Student: The target is a DUF1064 domain-containing protein: MMQTEQELFNYIKGRYLEDLTKTTDQYEYHDCSSTLYRLHIELKCRHTHYDDLLLEREKYDALMQQAERLGFTPFYVNATPKGIYAFNLRKITVKWSVKRLPAKTEFDSQGQVDKTVALLPIAEAVQL

The starting binder is a 124-residue nanobody: EVQLVESGGGVVQPGGSLRLSCAASGFTFSRIISYWYRQAAGIERELIASISYDGITDYADSVKGRFTISRDNSENTMYLQMNSLRAEDTGLYYCVKVRGSDVFPFTPKEDYHWGQGTLVTVSS

Co-folded model of the target and the binder:
């Protein structure tokens, strides 16, 4: 079970994408990239498994816009206790809804705001 | 049947040059991703150079500026030009074909195709 994004990165790099490198630019929206495969990858480690995996609209839009501008393919890769699920964001159908979720702009997670999100079914992912 | 045969290894002095070749059969180098790896004694294999299906190259820091990966699609051959060789470049050099990147790019390492390797010895 992957418990950190660093562990997930190391697993993907070691098994699948030898040229995978971490993003160091604070203005990049993805966690890592492969130039050889032209991939931008957002990583997420989840400690609880759900059959639908959450993606916020703001993150989706940023990933899609930057990948399109640069000619890359955006992937959303989630690790759960049951496996690693890779979504090609250009190939899935995304359905948006509004949910109350913790605000990320403050350290106090007791504040909740409405966020537009998608719940991505793992059936639409490729399990690694 | 996919086969990769490396050649061009040998013994050279520090500062010398070698050109490694990787002849392929059972596939064509166009439209695939290929690697050169090396392995020194007692150490895990190290990725040193990569070439994408559209010709983008990348290199390990230890060889950047000294080594050049290329391919000749008309000869179905991949090359590694090694210049300014150092003792730490000594090792067994493998060419590697990575399968699959068209629809789903995550090809696990167990599906890679490896050559037998060609030995490079840099000795003073």

How does it sit on the target?

Tutor: It has no reliable placement. Every structure and binding effect here is a prediction, and none of these binders has been made or assayed. Mutations are always in the nanobody, which is numbered sequentially rather than by an antibody scheme.

Student: Trial 1 makes D54S and D58G in the CDR2 loop, with F104N and P108L in CDR3. What happens?

Tutor: It ranks worse than the start, which remains the running best. Neither has a dependable pose, so contacts cannot explain why.

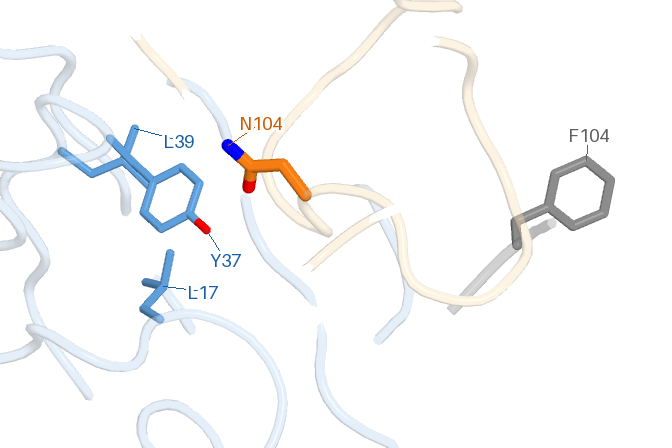
F104N near target L17, Y37 and L39, with the old binder overlaid on the new pose (old side chain gray, new orange, target residues blue). Throughout, dashed lines are the polar contacts of just the one model drawn; some don't hold up in repeat predictions, and the text doesn't count them.

Student: Trial 2 combines I56S in CDR2 with V98A and F104W in CDR3.

Tutor: It scores below the start. Two side chains shrink and an aromatic one grows, but the placement stays uncertain, and so does the cause.

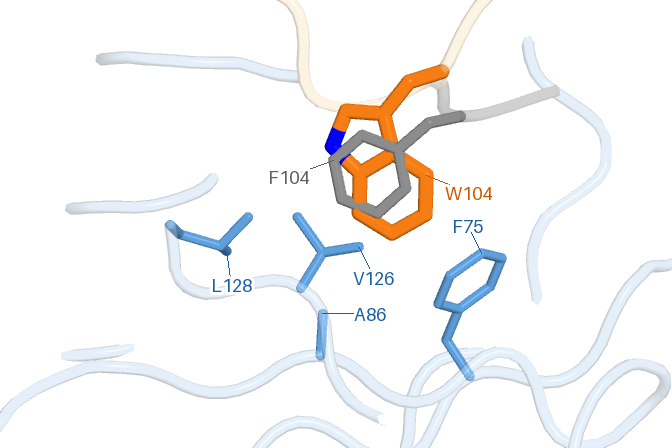
F104W with target F75, A86, V126 and L128.

Student: What about trial 3, with I33M in CDR1, D58S and F104N?

Tutor: Computed binding goes up sharply, making this the running best. A clear pose appears, with binder M33 against target Y37 and binder N104 against target V126. Binder S58 nestles against target T35 and L36, hydrogen-bonding to the T35 backbone and to target R38. A small hydroxyl side chain plausibly suits that close approach, though no mutation is isolated. All three carry forward.

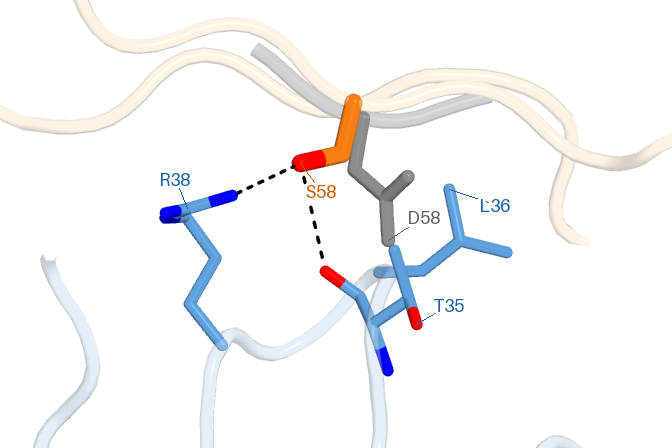
D58S with target T35, L36 and R38, the old binder overlaid on the new pose.

Student: Trial 4 then makes M33L, S58D and, in CDR3, Y112R.

Tutor: It ranks far worse and loses the defined pose. Binder Y112 only grazes target Y37, so losing the serine's hydrogen bonds or the methionine's packing seems a likelier cause, although the added arginine could matter too.

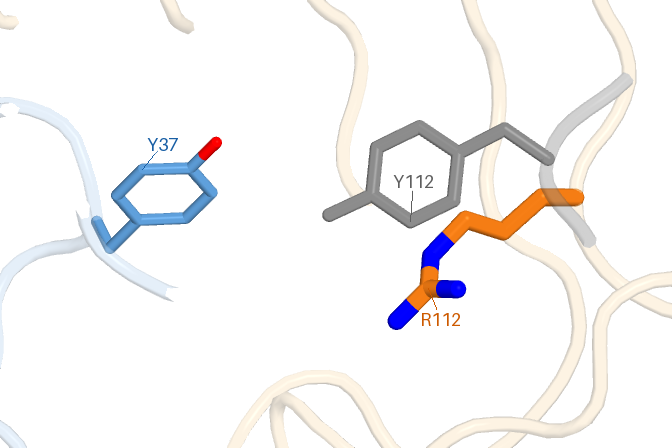
Y112R near target Y37, the variant overlaid on the earlier pose.

Student: Trial 5 stays within CDR3: P105F, F106L and P108D.

Tutor: It underperforms badly in silico, with no settled pose. In the running best, binder P105 rests on target L39 and F75, and binder P108 on target R15 and Y16. Binder F106 lies among target Y16, L17, F75, A86 and L128. Replacing that ring and both stiff prolines probably disturbs the loop's fit to this largely hydrophobic patch.

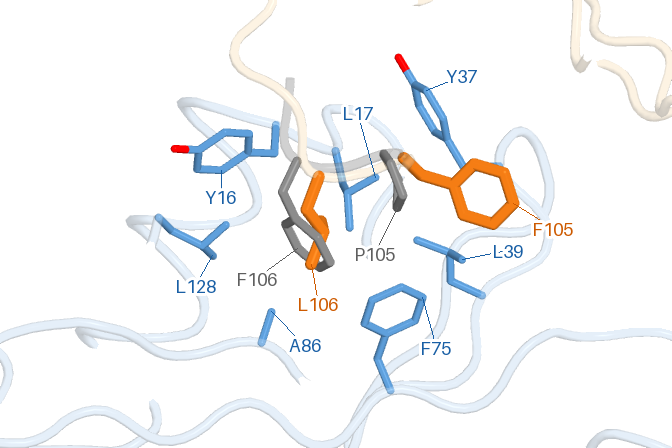
F106L and P105F with target Y16, L17, L39, F75, A86 and L128.

Student: How does trial 6 fare, with Y35M in CDR1, S58Q, and T107L in CDR3?

Tutor: It scores far below the running best and cannot be placed reliably. It removes the binder Y35 ring from against target Y37, and glutamine may be too long to reproduce the serine's bonds. Binder T107 has only a glancing contact with target Y16 to lose.

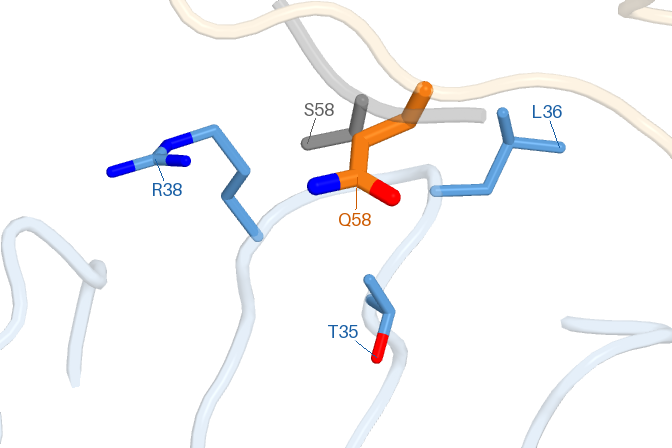
S58Q with target T35, L36 and R38.

Student: Trial 7 brings M33V, S58T, N104I and K109E.

Tutor: Computed binding goes down steeply, and the pose becomes uncertain. Binder K109, in CDR3, forms a salt bridge with target E18 and hydrogen bonds to target Y37 and the target Y16 backbone. Glutamate would put like charges together, a plausible penalty, but the other three mutations also alter contacting residues.

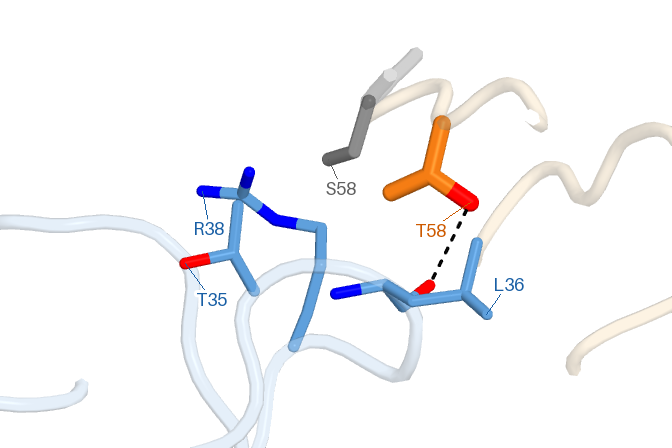
S58T with target T35, L36 and R38.

Student: And trial 8, with M33L, S50L, I56Q and P105L?

Tutor: It ranks far worse, with no clear placement. In CDR2 of the running best, S50 hydrogen-bonds to the target L36 backbone, which a leucine side chain cannot do, and binder I56 leans on target R38. The packing residues at binder 33 and 105 change too, so the cause is unresolved.

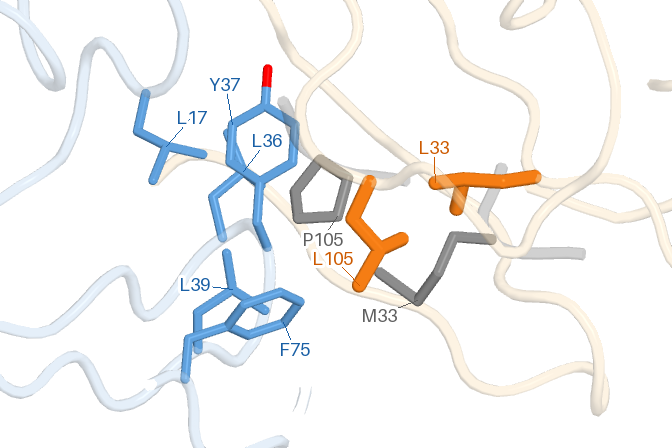
P105L and M33L with target L17, L36, Y37, L39 and F75.

Student: Trial 9 uses Y35W, I56Y and N104L.

Tutor: It underperforms in silico, though it keeps a pose. Binder W35 still meets target Y37, and binder L104 reaches target F75 and L128 as well as V126. However, binder Y56 has no lasting contact, binder S58 loses its hydrogen bonds, and the binder's framework Y37 loses its bond to target Y37. New contacts, including a bond from the binder V103 backbone to target N88, apparently do not compensate.

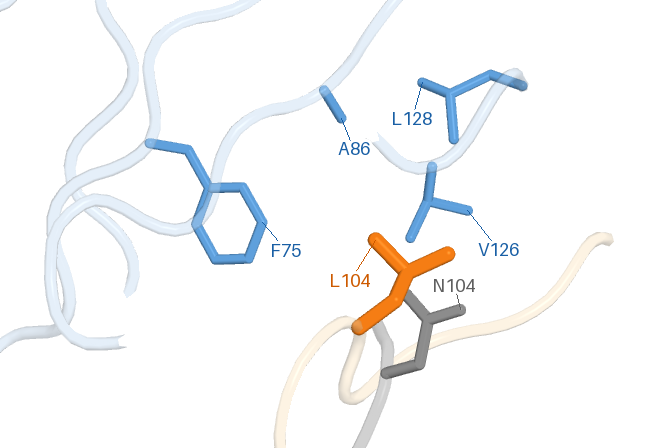
N104L with target F75, A86, V126 and L128.

Student: What comes of I56D, P105M, K109M and Y112S in trial 10?

Tutor: The variant scores far below the running best and lacks a dependable pose. Methionine approximates lysine's length but cannot form the salt bridge to target E18. That loss, or losing the proline against target L39 and F75, may contribute, but the four effects cannot be separated.

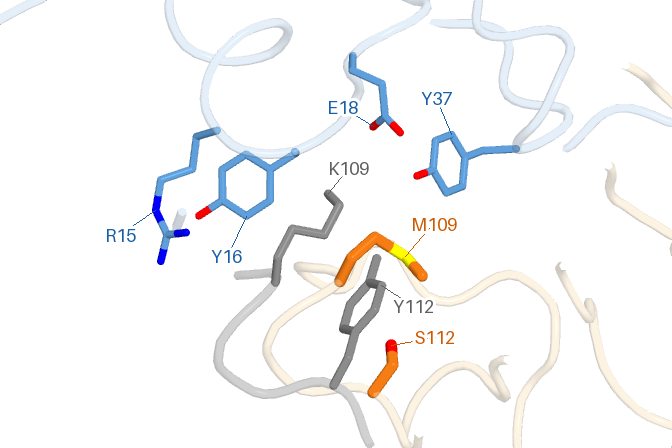
K109M and Y112S with target R15, Y16, E18 and Y37.

Student: Trial 11 has M33I, S50Y and P108W.

Tutor: Computed binding goes down a long way, and no firm pose remains. Large aromatics replace the serine at the target L36 backbone and the proline against target R15 and Y16, so crowding is a reasonable guess.

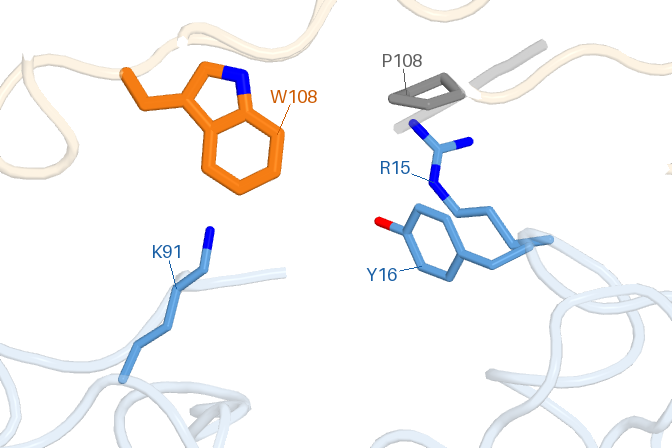
P108W near target R15, Y16 and K91, the variant overlaid on the earlier pose.

Student: Trial 12 combines P105M, T107L and K109I.

Tutor: It ranks far worse, with its placement unresolved. Like trial 10, it removes both the proline on target L39 and F75 and the lysine paired with target E18, which suggests that at least one matters.

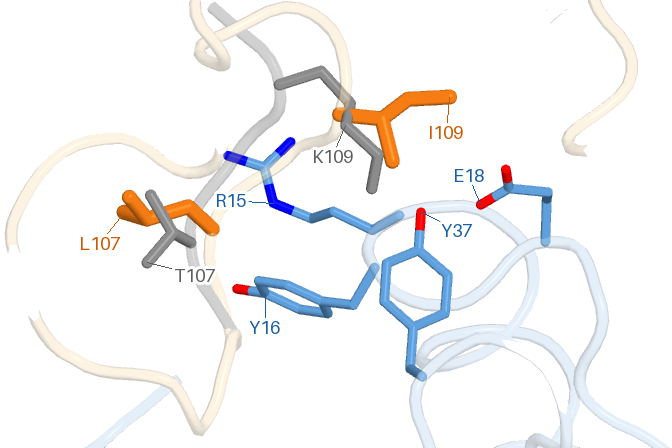
K109I and T107L with target R15, Y16, E18 and Y37.

Student: How about trial 13, with M33I, S58D, N104Y and T107I?

Tutor: It scores below the running best, in a shifted pose. Binder I33 and Y104 still meet target Y37 and V126 respectively, and binder I107 skims target R15 and Y16. Binder D58, however, holds no stable contact. Binder D54 gains a salt bridge to target R38, while binder Y35 and L47 lose their packing on target Y37 and L36. Aspartate seems a poor substitute for the serine, even with an arginine in the area.

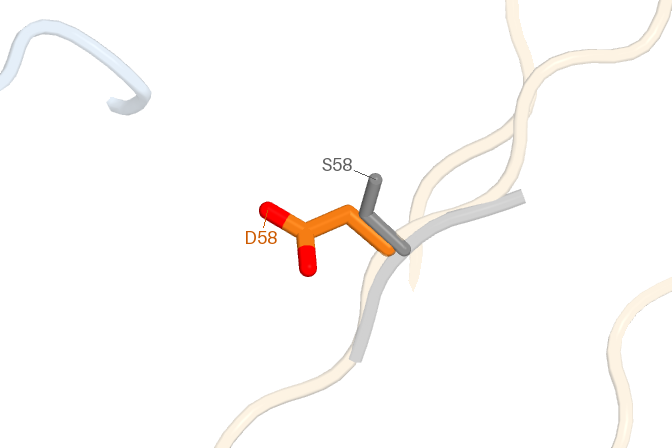
S58D, the old binder overlaid on the new pose, with no target residue near enough to draw.

Student: Trial 14 makes S50A, F106V and K109F.

Tutor: It underperforms heavily in silico and has no trustworthy pose. It removes the hydroxyl bonded to the target L36 backbone, the ring in the hydrophobic patch and the charge facing target E18. Any of these losses could be responsible.

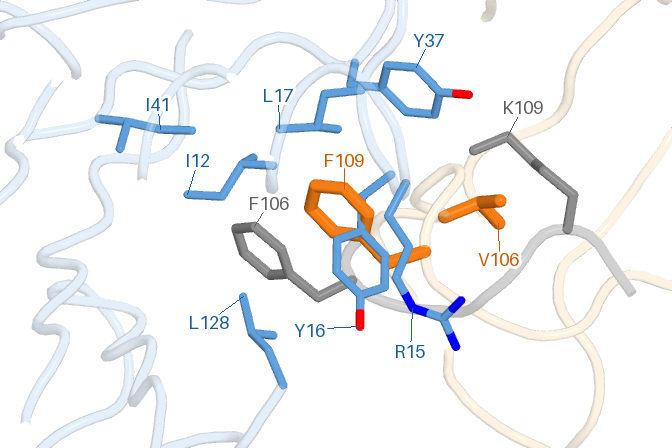
K109F and F106V near target Y16, L17, Y37, I41 and L128, the variant overlaid on the earlier pose.

Student: Trial 15 brings I56S, V98P, D102V and T107V.

Tutor: It outperforms the running best in silico by a wide margin, and all four mutations carry forward. Binder S56 still lies against target R38, binder V107 still brushes target Y16, and position 98 has no lasting contact before or after. D102V even gives up a salt bridge to target K91. The gains lie elsewhere: binder F106 reaches target I41, and binder E110 forms a salt bridge with target R15. CDR3 may settle into a better fit, but the mutated residues' own contacts do not explain the result.

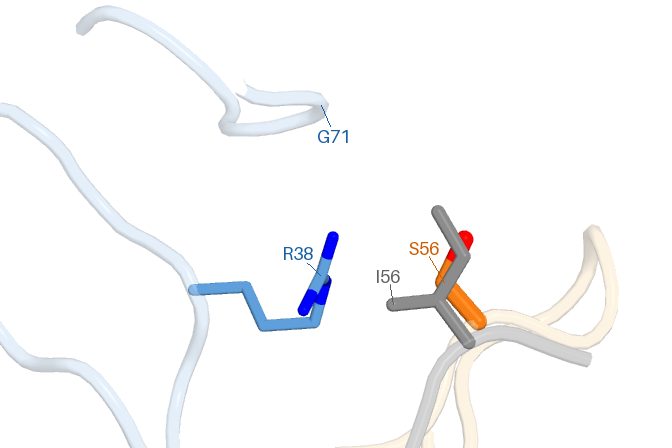
I56S with target R38 and G71.

Student: What do S56D, V103G and V107I do in trial 16?

Tutor: That design ranks better and becomes the running best. Binder D56 keeps the packing on target R38 and adds a salt bridge, a plausible source of the gain. Binder G103 and I107 touch the target only lightly, like the valines they replace. Aspartate at 56 also appears in trial 10, where the accompanying mutations may outweigh any benefit.

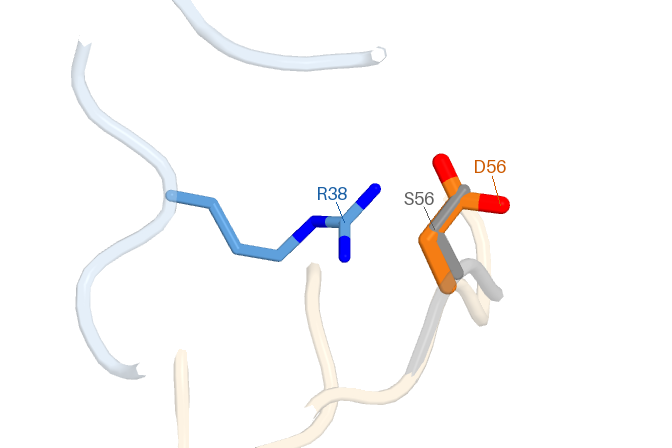
S56D with target R38.

Student: Trial 17 uses Y35K, F106N and I107V.

Tutor: Computed binding goes down greatly, leaving no reliable pose. Polar side chains replace the ring on target Y37 and the ring among target L17, I41, F75 and their neighbors. That probably costs more than trimming the peripheral residue at binder 107.

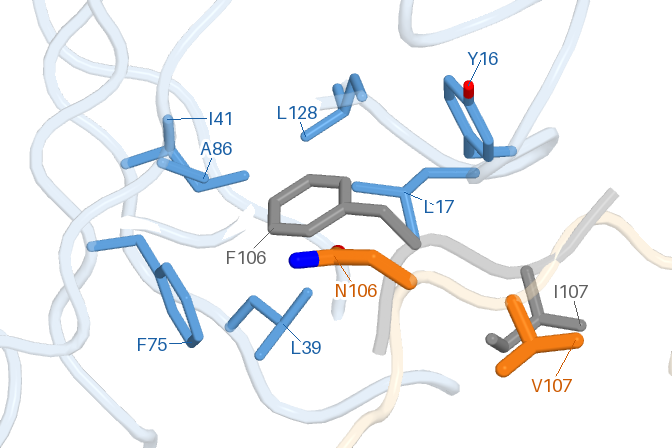
F106N and I107V near target Y16, L17, I41, F75 and L128, the variant overlaid on the earlier pose.

Student: And trial 18, with D56I, S58D and K109Q?

Tutor: It scores far below the running best, with its placement in doubt. It removes the salt-bridge partners of target R38 and E18, along with the serine bonded to target T35 and R38. Those polar contacts appear important as a group.

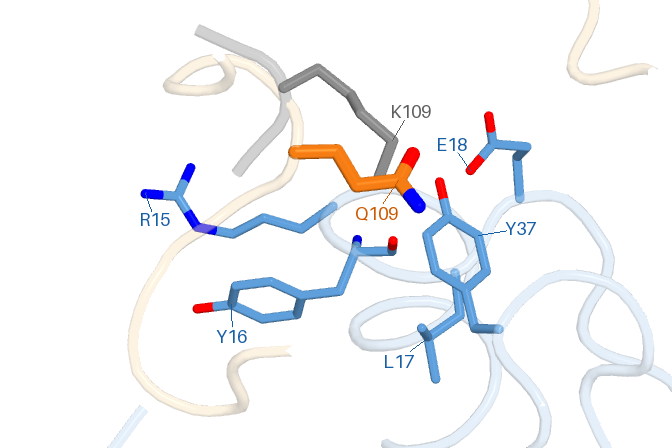
K109Q near target Y16, E18 and Y37, the variant overlaid on the earlier pose.

Student: Which design is best overall?

Tutor: The one from trial 16, which ranks far better than the start and has a confidently predicted interface. It carries I33M, I56D, D58S, V98P, D102V, V103G, F104N and T107I.

Its sequence is: EVQLVESGGGVVQPGGSLRLSCAASGFTFSRIMSYWYRQAAGIERELIASISYDGDTSYADSVKGRFTISRDNSENTMYLQMNSLRAEDTGLYYCVKPRGSVGNPFIPKEDYHWGQGTLVTVSS

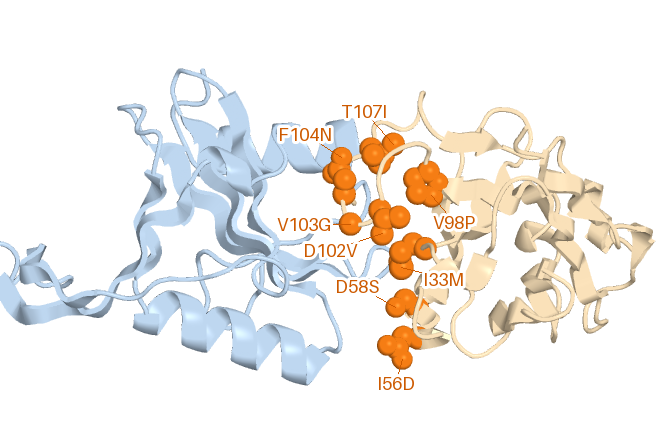
The whole final complex, target pale blue and binder pale orange, with side chains that differ from the start as orange spheres.

Student: So what does this target want from a binder?

Tutor: The predictions favor a hydrophobic center with matched polar contacts around it, although each position's role is inferred from grouped mutations. In CDR3, they favor aromatic F106 in the patch around target L17, I41 and F75, flanked by prolines at binder 105 and 108. Binder M33, Y35 and framework L47 pack around target Y37, while binder Y37 hydrogen-bonds to it and to target E18.

They also favor complementary charges: binder K109 with target E18, binder E110 with target R15, and binder D56 with target R38. Small serines at binder 50 and 58 supply hydrogen bonds to the target backbone at L36 and T35.

Binder 56 and 107 accept several side chains among the improved designs. The changes to avoid, according to the predictions, are replacing either serine or the flanking prolines, removing the rings at binder 35 and 106, and neutralizing or reversing the charge at binder 109.